Target, a c-type cytochrome from Sulfuricurvum sp. (possibly one domain of it): MTKYLLSFMVSVPLVYGASAGMKIYGQTCVECHGADGKEVSIAGKAIAGSSGALAKLTGYKNGTYGGDQKAVMEGNVATLSDADMKAVSEFVDTLK
Binder, the starting minibinder of 83 residues: QSPLEEKFALKIFKEVLINDPEELAERLEELMKEIKDKELILSLYRRQQLIFANMIANSPPEIKEHYKIMGPIVLKNMGKHLS

The predicted pose of the binder on its target:
Amino acid sequence: MTKYLLSFMVSVPLVYGASAGMKIYGQTCVECHGADGKEVSIAGKAIAGSSGALAKLTGYKNGTYGGDQKAVMEGNVATLSDADMKAVSEFVDTLK
Amino acid sequence: QSPLEEKFALKIFKEVLINDPEELAERLEELMKEIKDKELILSLYRRQQLIFANMIANSPPEIKEHYKIMGPIVLKNMGKHLS
């Protein structure tokens, strides 16, 4: 497979591949929030179409934000580093 | 049939994280063979079209470029199973 070599040689290099945020979403978030952030039956509301995910994740980690699913979200966020939260929030904010 | 559709949508998302187009195509072929219901495959196909369109239109460059490469592979594979 030579796709990287061809693309790589003719343009300004953008890193090709799943971002850290996408990987974290797939490991930690997708089971409840859905592949497109529109799942409501587990998470209670869709996260697609919202903004400010980093502030919300920070609030969950600090215990200062949350609703009916507060404890679940605090547990899921507790193991994320600040860098991980920044990366996954960037991905979550792309979901429409 | 929402729970089964959601199950396979999650599996497709996890396969899209694969950085190797040949491996992605192999994994998608295996996954489509697991799905026996062509109406379910069609529903997932339509859902994936919308997801990929959004990610390409609205994402930062790294995410956008990933979907520009992997999206067509997923849709081509799924399309083979729609007759």

The site combines helix residues (Met22, Lys23, Tyr25, Gly26, Val30, Glu31, Glu90, Phe91, Thr94) with loop residues (Leu14, Tyr16 to Ser19, Gly34 to Asp36, Lys38, Glu39, Ser41, Ile42, Leu95, Lys96). Greasy Met22, Val30 and Phe91 thus sit among charged neighbors. Every structure and binding effect below is a computed prediction; nothing here was measured. Each trial changes the reference, the best design so far, which at first is the starting binder. Its own placement on the target is uncertain.

## Trial 1: A9N and L10I

Both swaps fall in the binder's helix 1, where the uncertain starting placement leaves no old contacts to trust. Would the A9N, L10I variant hurt the binder's grip on the target?

No, it is predicted to improve it, and the variant becomes the reference. Ile10 now lies against target Val30 and Glu31, while Asn9 just reaches Ala35. A greasy side chain suits Val30, but leucine is greasy too, so the contacts don't fully explain the gain.

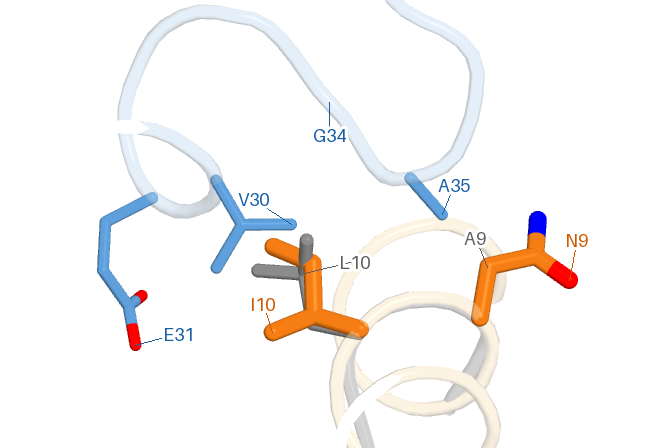
Close-up of A9N and L10I, with the old side chains gray, the new ones orange, and target residues Val30, Glu31, Gly34 and Ala35 blue. Only one of the repeated predictions is pictured each time, with dashes for its possible hydrogen bonds; some don't hold up in repeat predictions, and the text doesn't count them.

## Trial 2: Q1S and H66R

Gln1, in a binder loop, lightly meets target Glu39. His66, in helix 4, rests on Gly17, Ala18 and Met22, and its side chain hydrogen-bonds to the backbone of Ala18. Would the Q1S, H66R variant bind weaker than the reference, or stronger?

Probably neither; the two are predicted to be roughly equal, and the reference stays. Ser1 has no steady contact and Arg66 keeps only Ala18, but the binder's Ile63 gains Phe91. That gain may offset the losses.

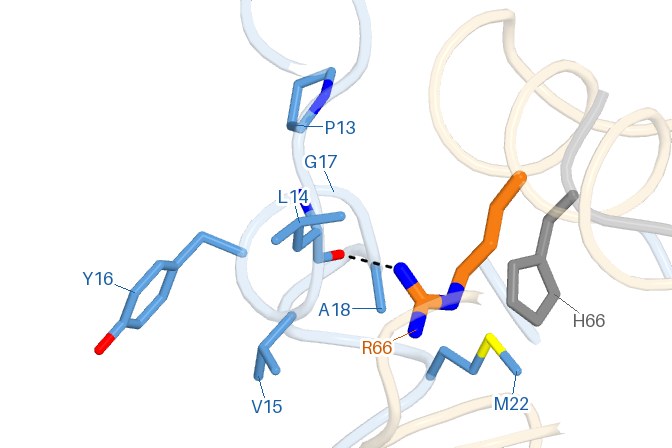
Close-up of H66R, with target residues Pro13 to Ala18 and Met22.

## Trial 3: I10A, L17M, I35V and H66M

In helix 1, Ile10 covers target Val30 and Glu31, and Leu17 meets Ala18, Met22 and Lys23. Ile35, in helix 2, has no steady contact. His66 has the contacts described in trial 2. Would moving from the reference to this variant improve the hit?

No, it is a large predicted setback, and the reference stays. The variant has no reliable placement, so its new contacts can't be read. Alanine at 10 offers far less greasy surface to Val30, which may contribute, but four swaps came together.

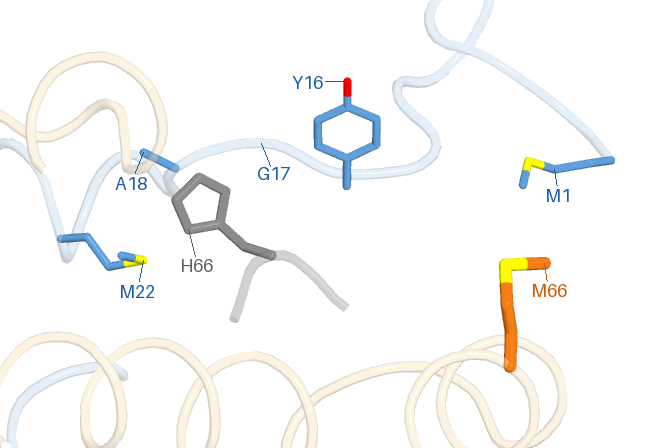
Close-up of H66M, the variant laid onto the earlier design's pose, with target residues Met1, Tyr16, Gly17, Ala18 and Met22.

## Trial 4: I69H

Ile69, in the binder's helix 4, sits against target Tyr16. Give me a call on I69H: keep, cut, or indifferent?

Indifferent; predicted binding is flat, and the reference stays. His69 still sits against Tyr16, and Ile63 gains Phe91. Histidine's aromatic ring probably suits tyrosine about as well as isoleucine does.

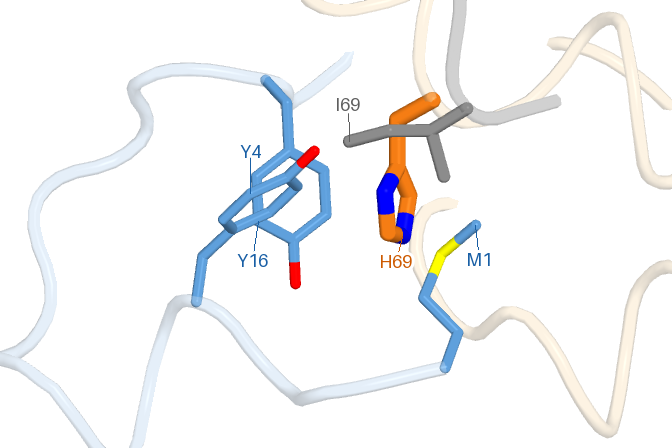
Close-up of I69H, with target residues Met1, Tyr4 and Tyr16.

## Trial 5: I18T, S59A and I69H

I69H returns with company. Ile18, in helix 1, has no steady contact; Ser59, in a loop, lightly meets target Thr94; Ile69 rests on Tyr16. Is this variant likely to gain or lose affinity for the target?

It is likely to gain, by prediction, and it becomes the reference. Ala59 now sits firmly against Thr94, His69 keeps Tyr16, and Thr18 still has no steady contact. Elsewhere, Met55 gains Thr94 and Ile63 gains Phe91, while Phe13 loses Ala35. I69H alone was flat, so the gain probably needs at least one of the other swaps; which one is unresolved.

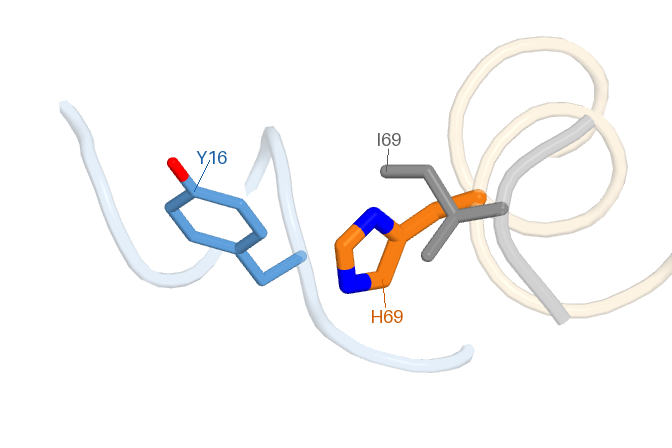
Close-up of I69H, with target residue Tyr16.

## Trial 6: N54Y, E65R, H66I and Y67W

In helix 3, Asn54's side chain hydrogen-bonds to the backbone of target Thr94 and lies along Lys96. In helix 4, Glu65 has no steady contact, His66 touches Gly17, Ala18 and Met22 with hydrogen bonds to the backbone of the first two, and Tyr67 meets Met22. Would this variant hurt the binder's grip?

Yes, it is predicted to weaken binding greatly, and the reference stays. No dependable pose emerges. Isoleucine's side chain can't form the hydrogen bonds His66 made, a plausible part of the loss.

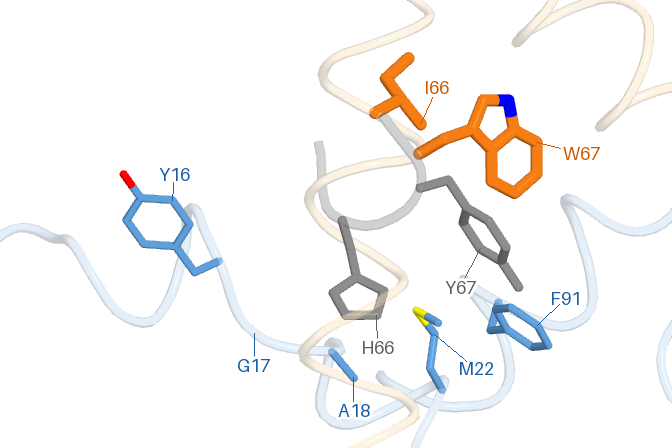
Close-up of H66I and Y67W, the variant laid onto the earlier design's pose, with target residues Tyr16, Gly17, Ala18, Met22 and Phe91.

## Trial 7: Q1S

Here Q1S stands alone. In the current reference, Gln1 has no steady contact with the target. Would the variant bind weaker than the reference, or stronger?

Stronger, by prediction, and it becomes the reference. Yet Ser1 has no steady contact either. Elsewhere, Phe13 gains Ala35 and Met55 gains Leu95, while Glu6 loses a hydrogen bond to the backbone of Ala35. The contacts don't show how residue 1 would cause this.

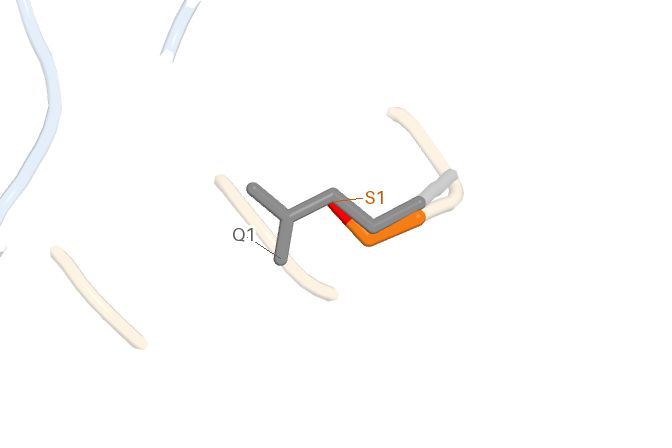
Close-up of Q1S, with no target residue near enough to be drawn.

## Trial 8: I10L, M55K, E62G and I63S

Ile10 covers target Val30 and Glu31. Met55, in helix 3, meets Phe91, Thr94 and Leu95. In helix 4, Glu62 lies against Ser19, and Ile63 against Met22 and Phe91. Would this variant improve the hit?

No, it is a large predicted setback, and the reference stays. The model can't place the variant with confidence. M55K and I63S put polar side chains where greasy ones met Phe91, which probably hurts, though the swaps aren't separated.

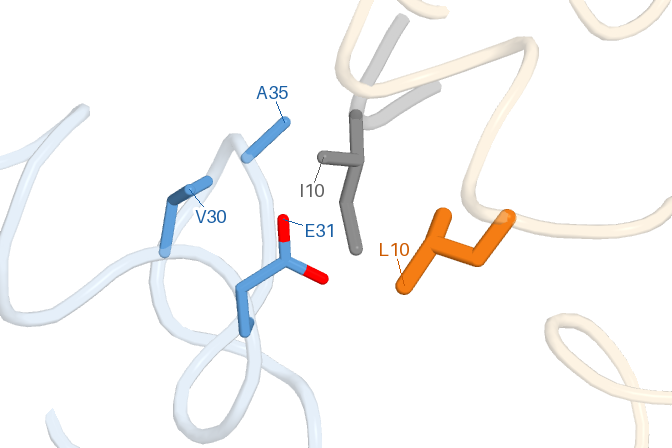
Close-up of I10L, the variant laid onto the earlier design's pose, with target residues Val30, Glu31 and Ala35.

## Trial 9: E6H, N19Y, D20E and P60T

Glu6, in helix 1, sits close to target Glu39, like charge beside like. In the loops, Asn19 lightly meets Tyr16 and Gly17, Asp20 has no steady contact, and Pro60 rests on Thr94. Keep, cut, or indifferent?

Keep; binding is predicted to improve, and this becomes the reference. His6 hydrogen-bonds to the backbone of Glu31 and rests on Glu39. Tyr19 has no steady contact, Glu20 just reaches Leu14, and Thr60 meets Glu90. Ser1 gains a hydrogen bond to Glu39, Phe13 gains Met22, and Leu17 gains Lys23; Met55 loses Thr94 and Leu95, and His66 loses its firm contact with Ala18. Relief of the repulsion at Glu39 is a likely contributor, not a proven one.

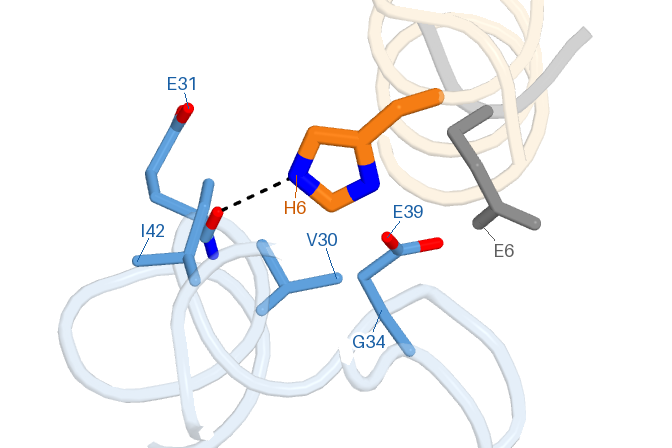
Close-up of E6H, with target residues Val30, Glu31, Gly34, Glu39 and Ile42.

## Trial 10: K14T, P21A, A59R and Y67L

Lys14, in helix 1, forms a salt bridge with target Glu31. Pro21, in helix 2, lightly meets Tyr16; Ala59 does the same with Thr94; Tyr67 rests on Met22. Is this variant likely to gain or lose affinity?

It is likely to lose a great deal, by prediction, and the reference stays. The pose is unreliable. Threonine has no charge to offer Glu31, which may be part of the reason.

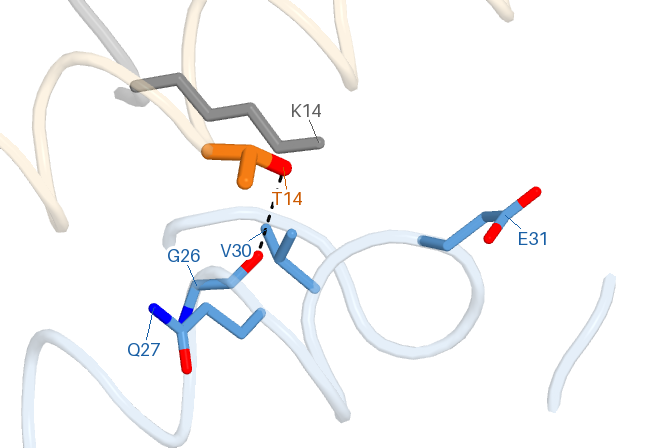
Close-up of K14T, with target residues Gly26, Gln27, Val30 and Glu31.

## Trial 11: S1R, F13L, A59L and T60N

Ser1 hydrogen-bonds to target Glu39. Phe13, in helix 1, touches Met22, Tyr25, Gly26, Val30, Ala35 and Phe91. Ala59 lightly meets Thr94, and Thr60 rests on Glu90. Would this variant hurt the binder's grip?

Yes, it is predicted to weaken binding greatly, and the reference stays. The pose shifts. Leu13 keeps only light contact with Val30 and Ala35, Arg1 has no steady contact, and Leu59 just reaches Lys96. Asn60 gains hydrogen bonds to Thr94, and Lys14 and Leu17 gain Val30, but His6 loses its contacts with Glu31 and Glu39, and Ile10 loses Val30. Leucine, smaller and not aromatic, probably fills phenylalanine's place poorly.

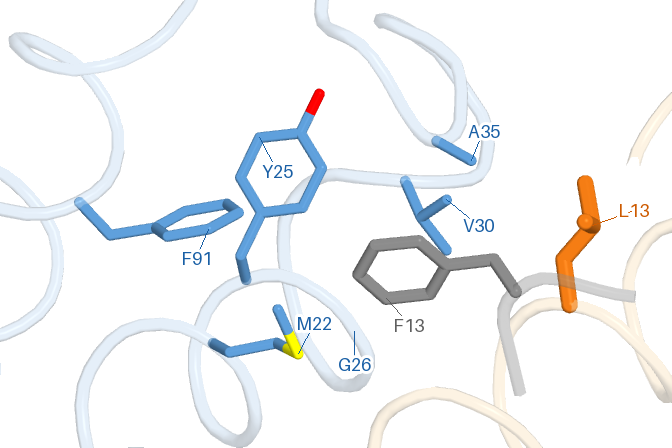
Close-up of F13L, with target residues Met22, Tyr25, Gly26, Val30, Ala35 and Phe91.

## Trial 12: L17M, E65R and H66R

Leu17 meets target Met22 and Lys23, Glu65 has no steady contact, and His66 now only grazes Tyr16 and Ala18. Would this variant bind weaker than the reference, or stronger?

Much weaker, by prediction, and the reference stays. No trustworthy pose is found, and the old contacts alone don't explain so large a loss.

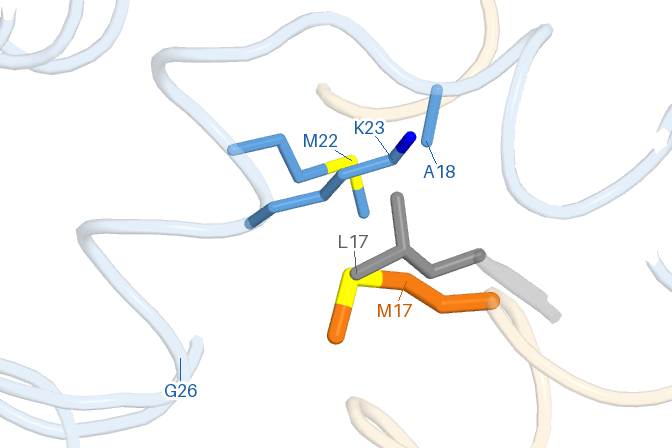
Close-up of L17M, with target residues Ala18, Met22, Lys23 and Gly26.

## Trial 13: S1L, F13Y, L17I and R47I

Ser1 hydrogen-bonds to target Glu39, Phe13 fills its greasy patch, and Leu17 meets Met22 and Lys23. Arg47, in helix 3, forms a salt bridge with Asp36. Would this variant improve the hit?

No, it is a large predicted setback, and the reference stays. Again the placement is too uncertain to read. Isoleucine at 47 can't pair with Asp36's charge, one likely cost among four untangled swaps.

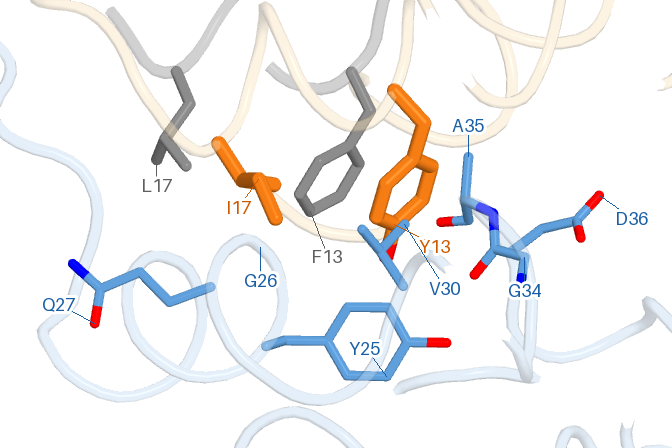
Close-up of F13Y and L17I, the variant laid onto the earlier design's pose, with target residues Tyr25, Gly26, Gln27, Val30, Gly34, Ala35 and Asp36.

## Trial 14: F13E, R47E, E62L and I63F

Phe13 and Arg47 have the contacts just described. Glu62 lies against target Gly17, and Ile63 against Ser19, Met22 and Phe91. Keep, cut, or indifferent?

Cut; binding is predicted to worsen greatly, and the reference stays. The variant's pose can't be trusted. F13E brings a charge to a largely greasy patch, a likely contributor.

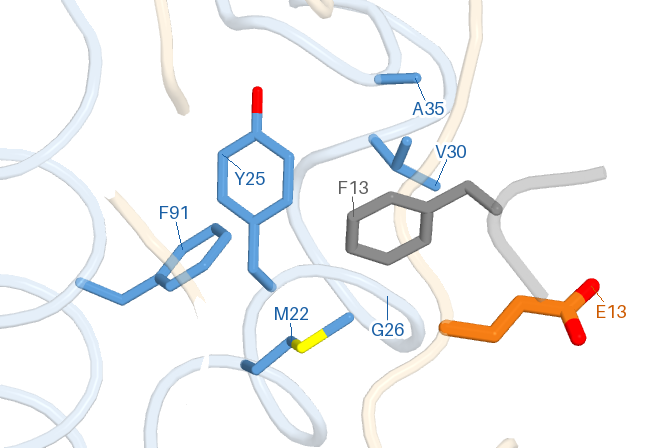
Close-up of F13E, the variant laid onto the earlier design's pose, with target residues Met22, Tyr25, Gly26, Val30, Ala35 and Phe91.

## Trial 15: K14A, E20A, E62N and H69N

Lys14 pairs with target Glu31, Glu20 grazes Leu14, Glu62 lies against Gly17, and His69 against Tyr16. Is this variant likely to gain or lose affinity?

It is likely to lose a great deal, by prediction, and the reference stays. No firm pose results. Alanine, like threonine in trial 10, can't replace lysine's charge, which may matter here.

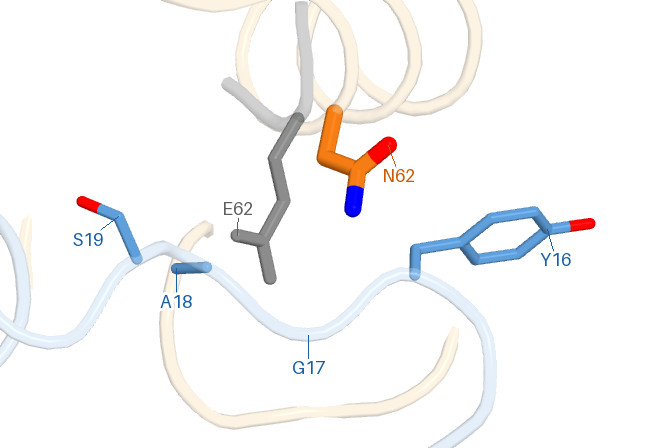
Close-up of E62N, the variant laid onto the earlier design's pose, with target residues Tyr16, Gly17, Ala18 and Ser19.

## Trial 16: I51T, N58L, Y67T and H69F

In helix 3, Ile51 rests on target Asp36 and Asn58 on Lys96. In helix 4, Tyr67 meets Met22 and His69 meets Tyr16. Would this variant hurt the binder's grip?

Yes, it is predicted to weaken binding, and the reference stays. Leu58 and Phe69 keep their partners, but Thr51 only grazes Asp36 and Thr67 loses Met22, probably because threonine is smaller than tyrosine. Asn9 gains a hydrogen bond to the backbone of Ala35, Ala59 gains Thr94 and His66 gains Ala18. Against that, Leu17 loses Lys23, and Asn54 loses its hydrogen bonds to the backbone of Thr94 and Lys96.

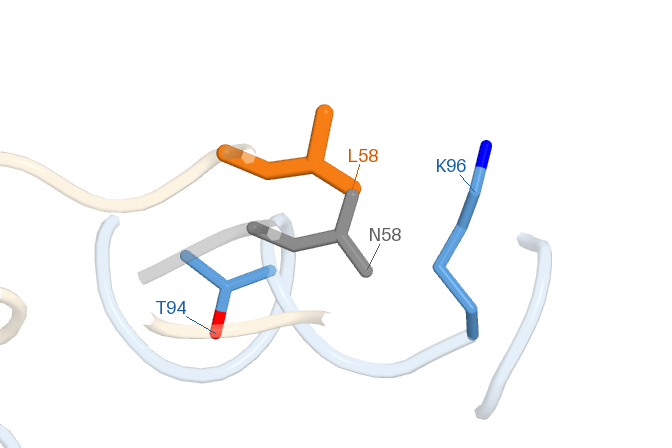
Close-up of N58L, with target residues Thr94 and Lys96.

## Trial 17: E65R and H66R

This pair appeared in trial 12 beside L17M. Glu65 has no steady contact; His66 grazes target Tyr16 and Ala18. Would the variant bind weaker than the reference, or stronger?

Much weaker, by prediction, and the reference stays. The pose shifts: Arg65 has no steady contact and Arg66 only grazes Pro13. Ile51 gains Ala35, Met55 trades Phe91 for Met22, and Asn54 loses both backbone hydrogen bonds. The loss seems to lie in the shifted pose more than in the few contacts residues 65 and 66 had.

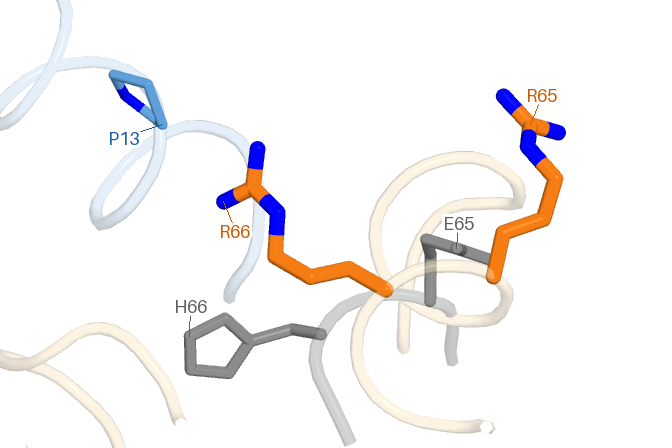
Close-up of E65R and H66R, the old binder laid onto the new pose, with target residue Pro13.

## Trial 18: M55L and H66R

Met55 rests on target Phe91, and His66 grazes Tyr16 and Ala18. Would this variant improve the hit?

No, it is a large predicted setback, and the reference stays. The pose shifts once more. Leu55 meets Met22 instead of Phe91, and Arg66 has no steady contact. Arg47 rests on Asp36, but Ile51 loses that residue and Asn54 loses its backbone hydrogen bonds. Both side chains at 55 are greasy, so polarity doesn't explain the result.

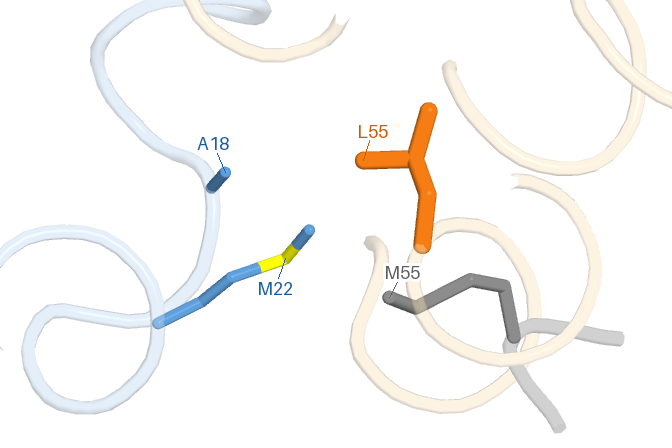
Close-up of M55L, the old binder laid onto the new pose, with target residues Ala18 and Met22.

## What this target wants

The best design overall is the one from trial 9, predicted to bind far better than the start: SSPLEHKFNIKIFKEVLTYEPEELAERLEELMKEIKDKELILSLYRRQQLIFANMIANATPEIKEHYKHMGPIVLKNMGKHLS

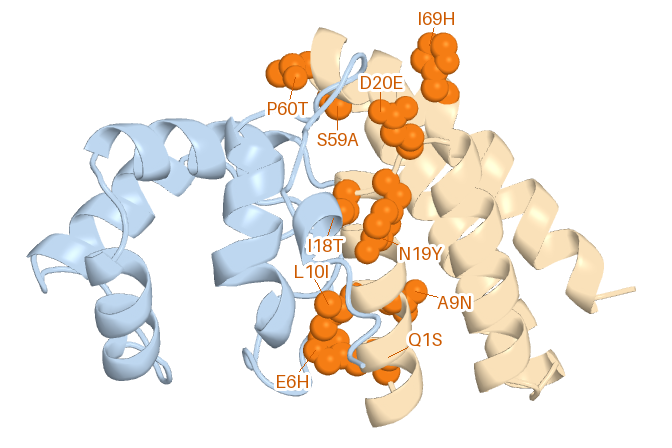
The whole final complex, target pale blue and binder pale orange, with the side chains that differ from the start as orange spheres.

The predictions favor a greasy core from the binder. Phe13 is its center, touching Met22, Tyr25, Val30 and Phe91; leucine, tyrosine and glutamate there all came in losing sets. Ile10, Leu17, Met55 and Ile63 support it, and even greasy replacements at these positions came with losses, so shape may matter as well as greasiness.

Around the core, charge should oppose charge: Lys14 with Glu31, Arg47 with Asp36. Near Glu39, the predictions favor His6 and Ser1 over an acidic side chain. Asn54 suits the backbone of Thr94 and Lys96, and its hydrogen bonds vanish in three losing variants. Tyr67 is worth keeping against Met22, while position 69 accepts isoleucine or histidine beside Tyr16.

What to avoid is less certain, since most losing swaps came in groups. Polar or charged side chains facing Phe91, and the loss of either salt bridge, look risky. So does arginine at 66: it was flat once, beside Q1S, but fell in all three later sets, each with another swap. Positions with little contact aren't automatically free to change.